# Shaping a minibinder for a Chlamydia double zinc ribbon domain-containing protein

Target sequence: MLFSSLLFPKLCYGCHTPGAYFCSNCLQKLVIENREKPCTHCFHNLCVSEINSCHFRTCNLYFFSKTALSIYSYACAGKWRAIQFFSKRIASELASLDNMPTCIVYIVSTISREIVTEVAKLEKLSMISLWPCYPKKRQIKQLPKGNKICFLSKYPLSQQWFQAILEEFSSPVVSISLFLPPDCQ

Starting binder sequence: MIIDPAVEREGMALLRRRDLTPAQREGARQAMRTLLDAMDSGEGRATATITLTADDVTLTITPED

Modelled complex:
Amino acid sequence: MLFSSLLFPKLCYGCHTPGAYFCSNCLQKLVIENREKPCTHCFHNLCVSEINSCHFRTCNLYFFSKTALSIYSYACAGKWRAIQFFSKRIASELASLDNMPTCIVYIVSTISREIVTEVAKLEKLSMISLWPCYPKKRQIKQLPKGNKICFLSKYPLSQQWFQAILEEFSSPVVSISLFLPPDCQ
Amino acid sequence: MIIDPAVEREGMALLRRRDLTPAQREGARQAMRTLLDAMDSGEGRATATITLTADDVTLTITPED
């Protein structure tokens, strides 16, 4: 028994119940949806969202339950175990790909930089940040053409970003988002 | 659960092998996800073993009393 656990008990990041950083009830509520769905269309409308795109070679969309939004807020607050929760799962999904990316790309302010940094560290990926206030097509055109690229985001990339990728980038791309869009939940 | 971190490293190393069949790779992916969920779950110790066969990868988690 650690002395610090007697004075500062572990509280669950999902429900604040004492005993663990991730209680079994909260972990059971977590769901990954559509990780295995192939992208079946470019510009084809899926029922409710743009989260499945046939432009990408494989669309492994990582969806977590609403309980994971609480964990995500702790990751944004710098809590290492919350950062590891997401980063280890993302890293394992990237490692499972036949064609593992060499570069991870994220749009500033749309996802925790700490999660992206840890994924890049775990999988030895180079990191590239994109800025929503700069021209999207120009930024996509400047991405390394010979590399396989993973886009990582909290929610699926906007249609404008998907369109820029389709028009300006021909190398393999996978897009991973942590959550379903808010209007699909 | 408290599980030896060496098993996590074994699972990641297995995922990175270039010689897995698609079935083995899918099994390894599922095994790794299950392992991470177990390691993050509540209190207790467990022994975990990842087994690679010609057809599949399986994960066995045995709680310790």

The target is a Chlamydia double zinc ribbon domain-containing protein, or possibly one domain of it. The site centers on its helical stretch from K88 to S96, with F22, I32, D98 and E123 nearby. Two helices of the 65-residue binder lie against this surface. All structures and outcomes here come from computation, and none is measured in an experiment.

## The second helix, its adjoining loop and a distant strand

Problem: Does G42P affect binding? Binder G42 sits in the loop after the second helix and makes no consistent contact with the target.

Solution: It seems to: predicted binding weakens sharply, and the variant cannot be placed reliably. Proline may forbid a backbone shape that glycine allows.

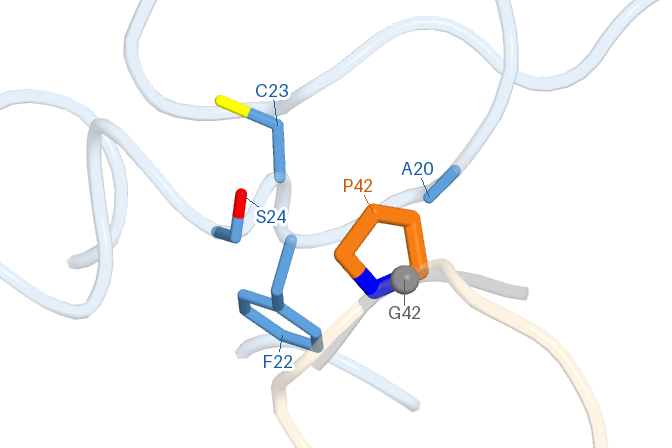
G42P is overlaid on the earlier pose near target F22, C23 and S24, with the old residue gray, the new one orange and the target's residues blue. Here and below, any dashes link polar atoms that lie close in one sampled model; some don't hold up in repeat predictions, and the text doesn't count them.

Problem: Can T62V be regarded as beneficial? Binder T62 lies on the second strand, away from the target.

Solution: No, it is predicted to be very detrimental. Valine stays clear of the target too, so the contacts do not explain the result.

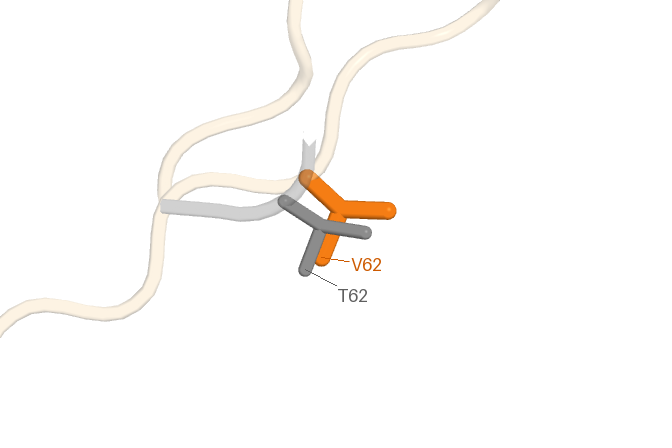
T62V is shown with no target residue close enough to draw.

Problem: Say we make L36E: gain, loss or no real change? Binder L36, on the second helix, rests against target K88 and R89 and forms a backbone hydrogen bond to R89.

Solution: A large predicted loss, with no dependable binding arrangement. Although both target residues carry positive tips, leucine probably meets their hydrocarbon stems, a poor setting for a carboxylate.

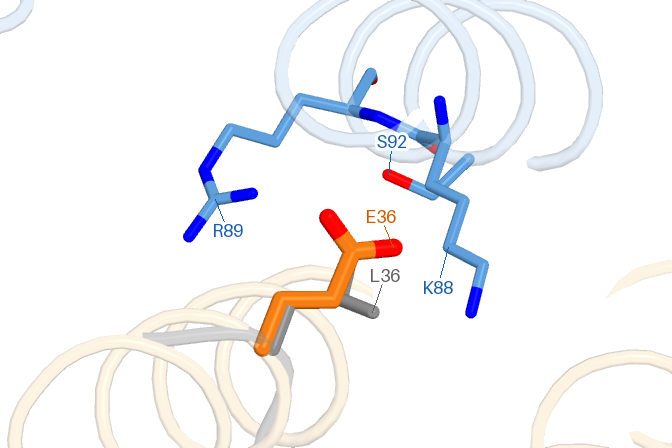
L36E is overlaid on the earlier pose beside target K88, R89 and S92.

Problem: Is binding stronger or weaker with E43V? Binder E43 is a loop residue without a regular partner on the target.

Solution: Much weaker, by prediction, and the binder's placement becomes uncertain. No lost contact accounts for this, though the loop may need glutamate's charge or tolerate a branched side chain poorly.

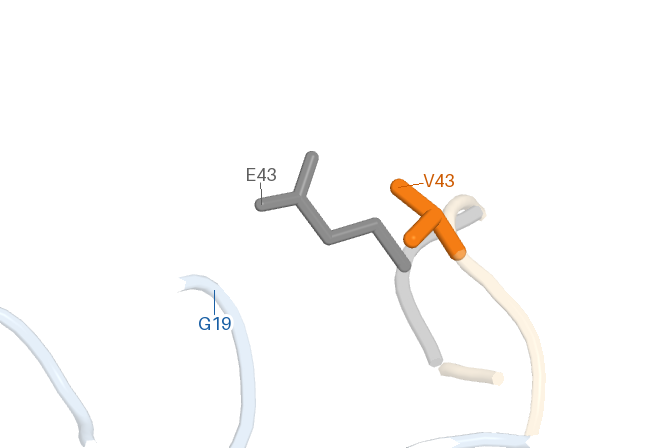
E43V is overlaid on the earlier pose near target G19.

Problem: Does R29Q alter binding? Binder R29, on the second helix, forms a salt bridge with target E93, leans on S96 and lies near the similarly charged R35.

Solution: Apparently so: modelled binding falls steeply, and no clear docking position emerges. Neutral glutamine removes the possible repulsion but also the salt bridge, which may matter more.

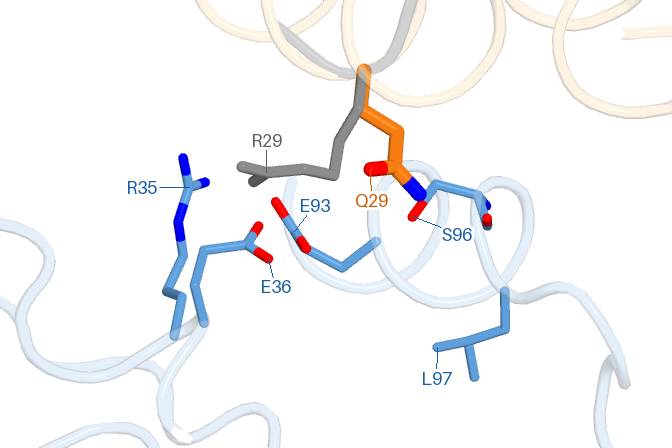
R29Q is overlaid on the earlier pose among target R35, E93 and S96.

Problem: Does M39Q help the binder engage the target? Binder M39, late in the second helix, has no persistent target contact.

Solution: Yes, it is predicted to help. Glutamine just grazes target K88, and its polar amide may suit that charged neighborhood better than methionine does. M39Q is carried forward in the best design so far.

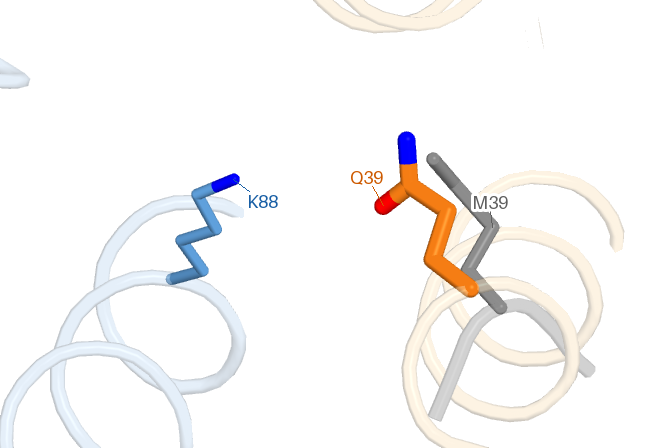
M39Q is shown beside target K88.

## Around the target's K88 to D98 stretch

Problem: Suppose we add R29S: gain, loss or little difference? In the best design so far, binder R29 forms salt bridges with target E33 and E93 and touches S96 and the positive R35.

Solution: A large computed loss, leaving the binder's position unresolved. Serine is short and uncharged, so it probably cannot hold either glutamate.

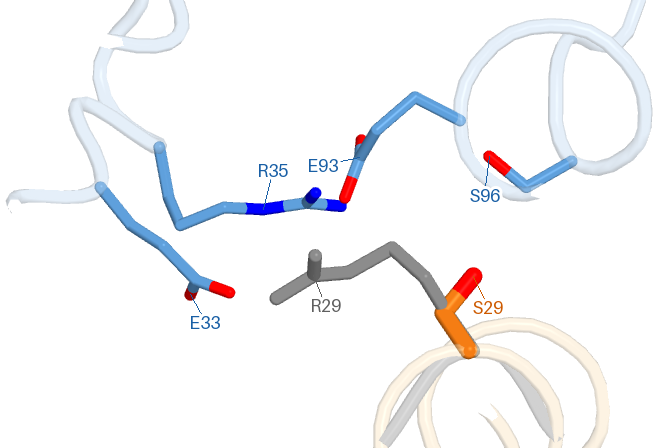
R29S is overlaid on the earlier pose among target E33, R35, E93 and S96.

Problem: Which word fits binding with R18Y, stronger or weaker? Binder R18, in the loop between the helices, only brushes target D98.

Solution: Weaker, by a wide predicted margin, with no trustworthy placement. Arginine's attraction to the acidic D98 may count for more than the light contact suggests, or the tyrosine ring may fit badly.

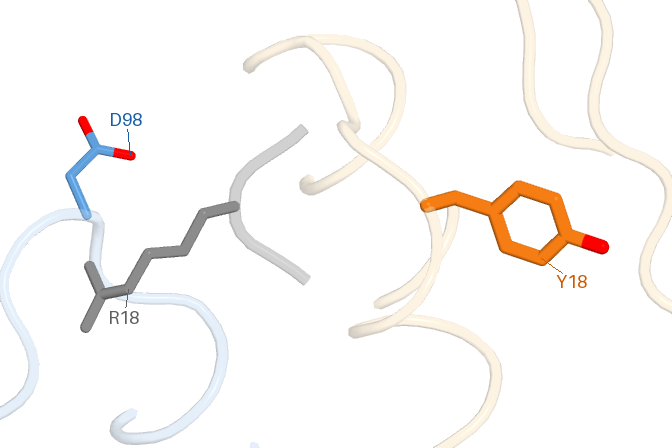
R18Y is overlaid on the earlier pose near target D98.

Problem: Does Q39L make a difference to binding? Binder Q39, on the second helix, lightly touches target K88.

Solution: It appears to: predicted binding weakens greatly. Leucine finds no lasting contact, and the binder shifts on the target. Since glutamine outperforms both methionine and leucine, this position seems to prefer a polar side chain.

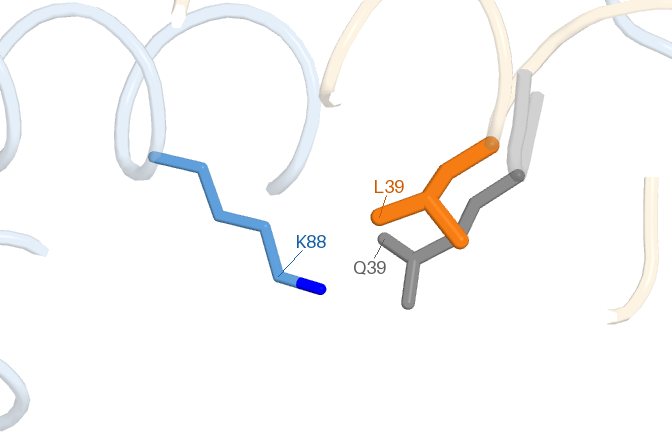
Q39L is shown near target K88.

Problem: Can R29Q be considered beneficial with M39Q in place? Binder R29 pairs with target E33 and E93 from the second helix, while lying against R35 and S96.

Solution: No, it is predicted to be highly detrimental, and the complex is again poorly defined. Both neutral replacements fare badly, suggesting a need for arginine's charge, its reach or both.

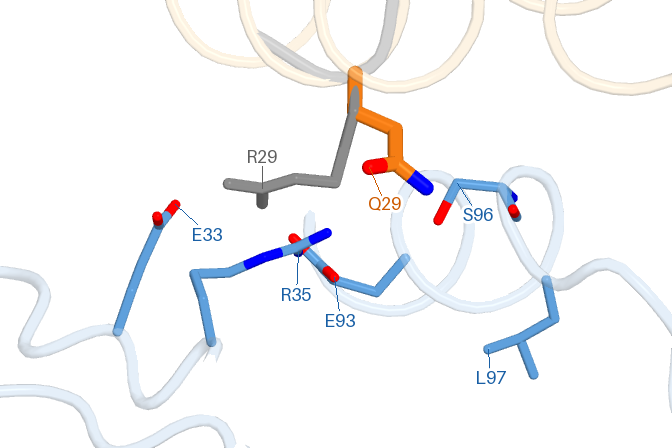
R29Q is overlaid on the earlier pose among target E33, R35, E93 and S96.

Problem: Say we introduce M12L: gain, loss or neither? Binder M12, on the first helix, sits against target S92.

Solution: A large predicted loss. Leucine still meets target S92, binder R33 gains a salt bridge with target E93, and binder R29 is no longer near target R35. These seemingly harmless differences do not explain the drop, though flexible methionine may fit better than branched leucine.

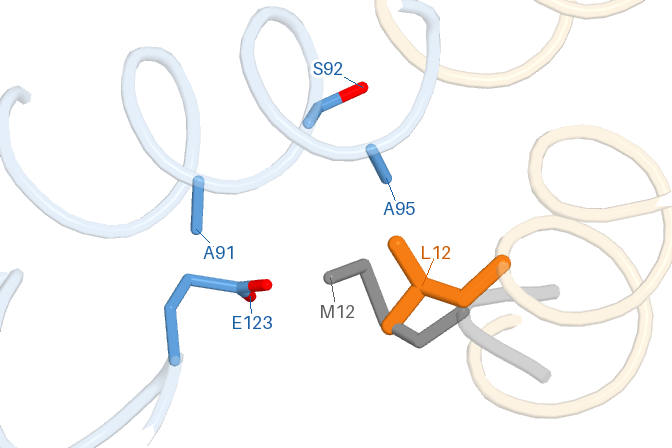
M12L is shown with target A91, S92, A95 and E123.

Problem: Does L36W make binding stronger or weaker? Binder L36 nestles against target K88 and R89 from the second helix, with a backbone hydrogen bond to R89.

Solution: Far weaker in the prediction, which yields no convincing bound arrangement. Tryptophan is probably too bulky. Together with L36E, this suggests that both size and nonpolar character matter here.

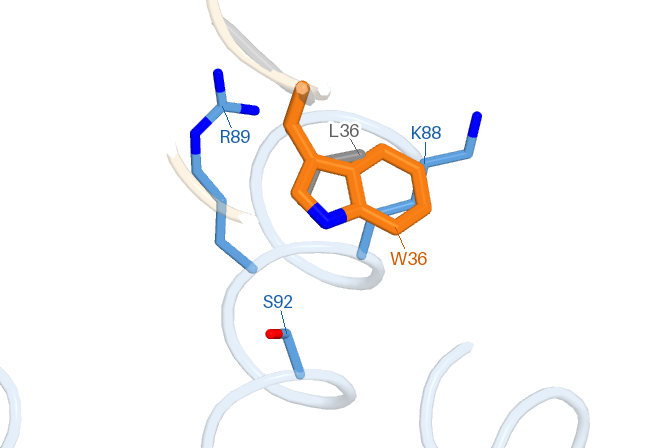
L36W is shown with target K88, R89 and S92.

## Along the second helix and at its edges

Problem: Does S41M influence binding? Binder S41, in the loop just beyond the second helix, skims target F22 and L27.

Solution: It doesn't appear to: predicted binding is about equal. Methionine settles against target S24 and L27, but the cost of ordering a long side chain may offset that contact. The change is not kept.

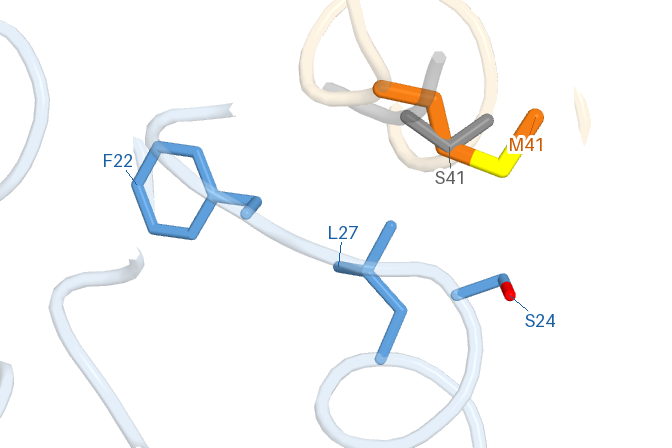
S41M is shown with target F22, S24 and L27.

Problem: Can D37N be counted as beneficial? Binder D37, on the second helix, forms a salt bridge with target R89.

Solution: Yes, predicted binding improves. Asparagine makes a hydrogen bond to target R89 instead, while binder R29 loses its contact with target S96. Binder D40 also pairs with R89, so a neutral neighbor may preserve the interaction without crowding two negative charges together. D37N joins M39Q in the best design so far.

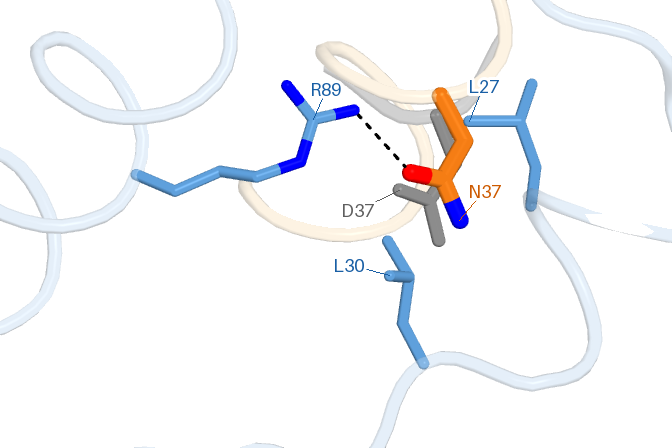
D37N is shown with target L27, L30 and R89.

Problem: Suppose we make R25L: gain, loss or no real change? Binder R25, early in the second helix, has only glancing contact with target S96 and D98.

Solution: A large modelled loss. Leucine keeps no regular contact, and the binder moves to a different position. Arginine may help orient the helix through its attraction to target D98.

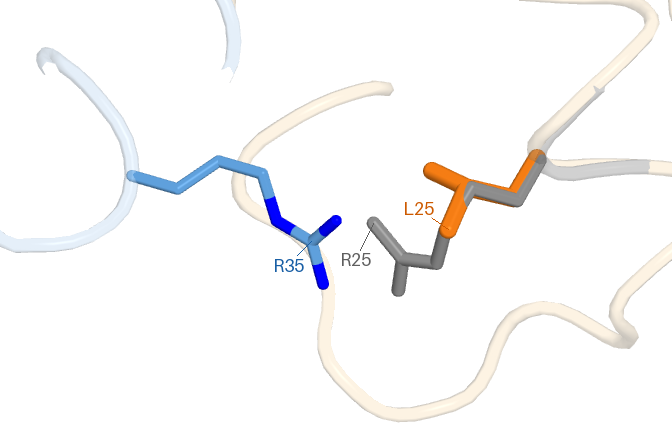
R25L is shown near target R35, with the earlier binder overlaid on the new pose.

## The whole interface

The best design overall carries M39Q and D37N. It is predicted to bind far better than the starting design, with a confidently modelled interface.

Final binder sequence: MIIDPAVEREGMALLRRRDLTPAQREGARQAMRTLLNAQDSGEGRATATITLTADDVTLTITPED

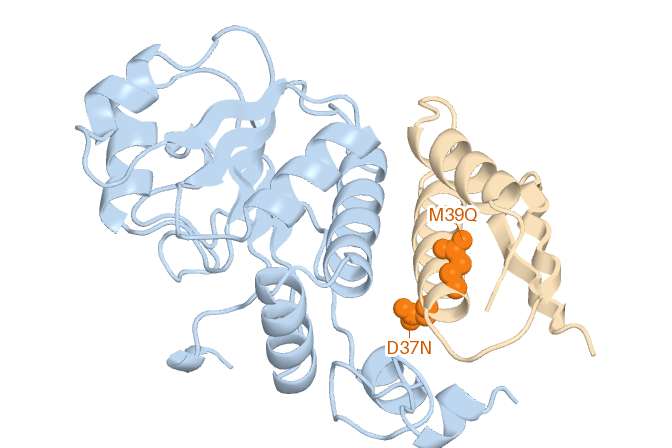
The final complex shows the target in pale blue, the binder in pale orange and the side chains changed by D37N and M39Q as orange spheres.

The predictions favor a compact nonpolar center surrounded by charged and polar partners. Binder L36 lies against target K88 and R89, binder M12 against target S92, and binder L15 against target S92, A95 and S96. Shape seems important: methionine is preferred to leucine at 12, and leucine to glutamate or tryptophan at 36.

Around that center, binder E8, R16, R33, D40 and E43 form salt bridges with target K88, E123, E93, R89 and K10, respectively, although only E43 among them is tested by a variant. Binder R18 hydrogen bonds to the backbone of target L97 and D98. Neutral amides are favored at binder positions 37 and 39, beside the target's basic pair.

The predictions also favor keeping arginine at binder positions 18, 25 and 29, even though the latter two are not among the final design's main contacts. They disfavor proline at 42, leucine at 39 and valine at 43 or 62, so a binder residue with little direct contact is not necessarily free to change.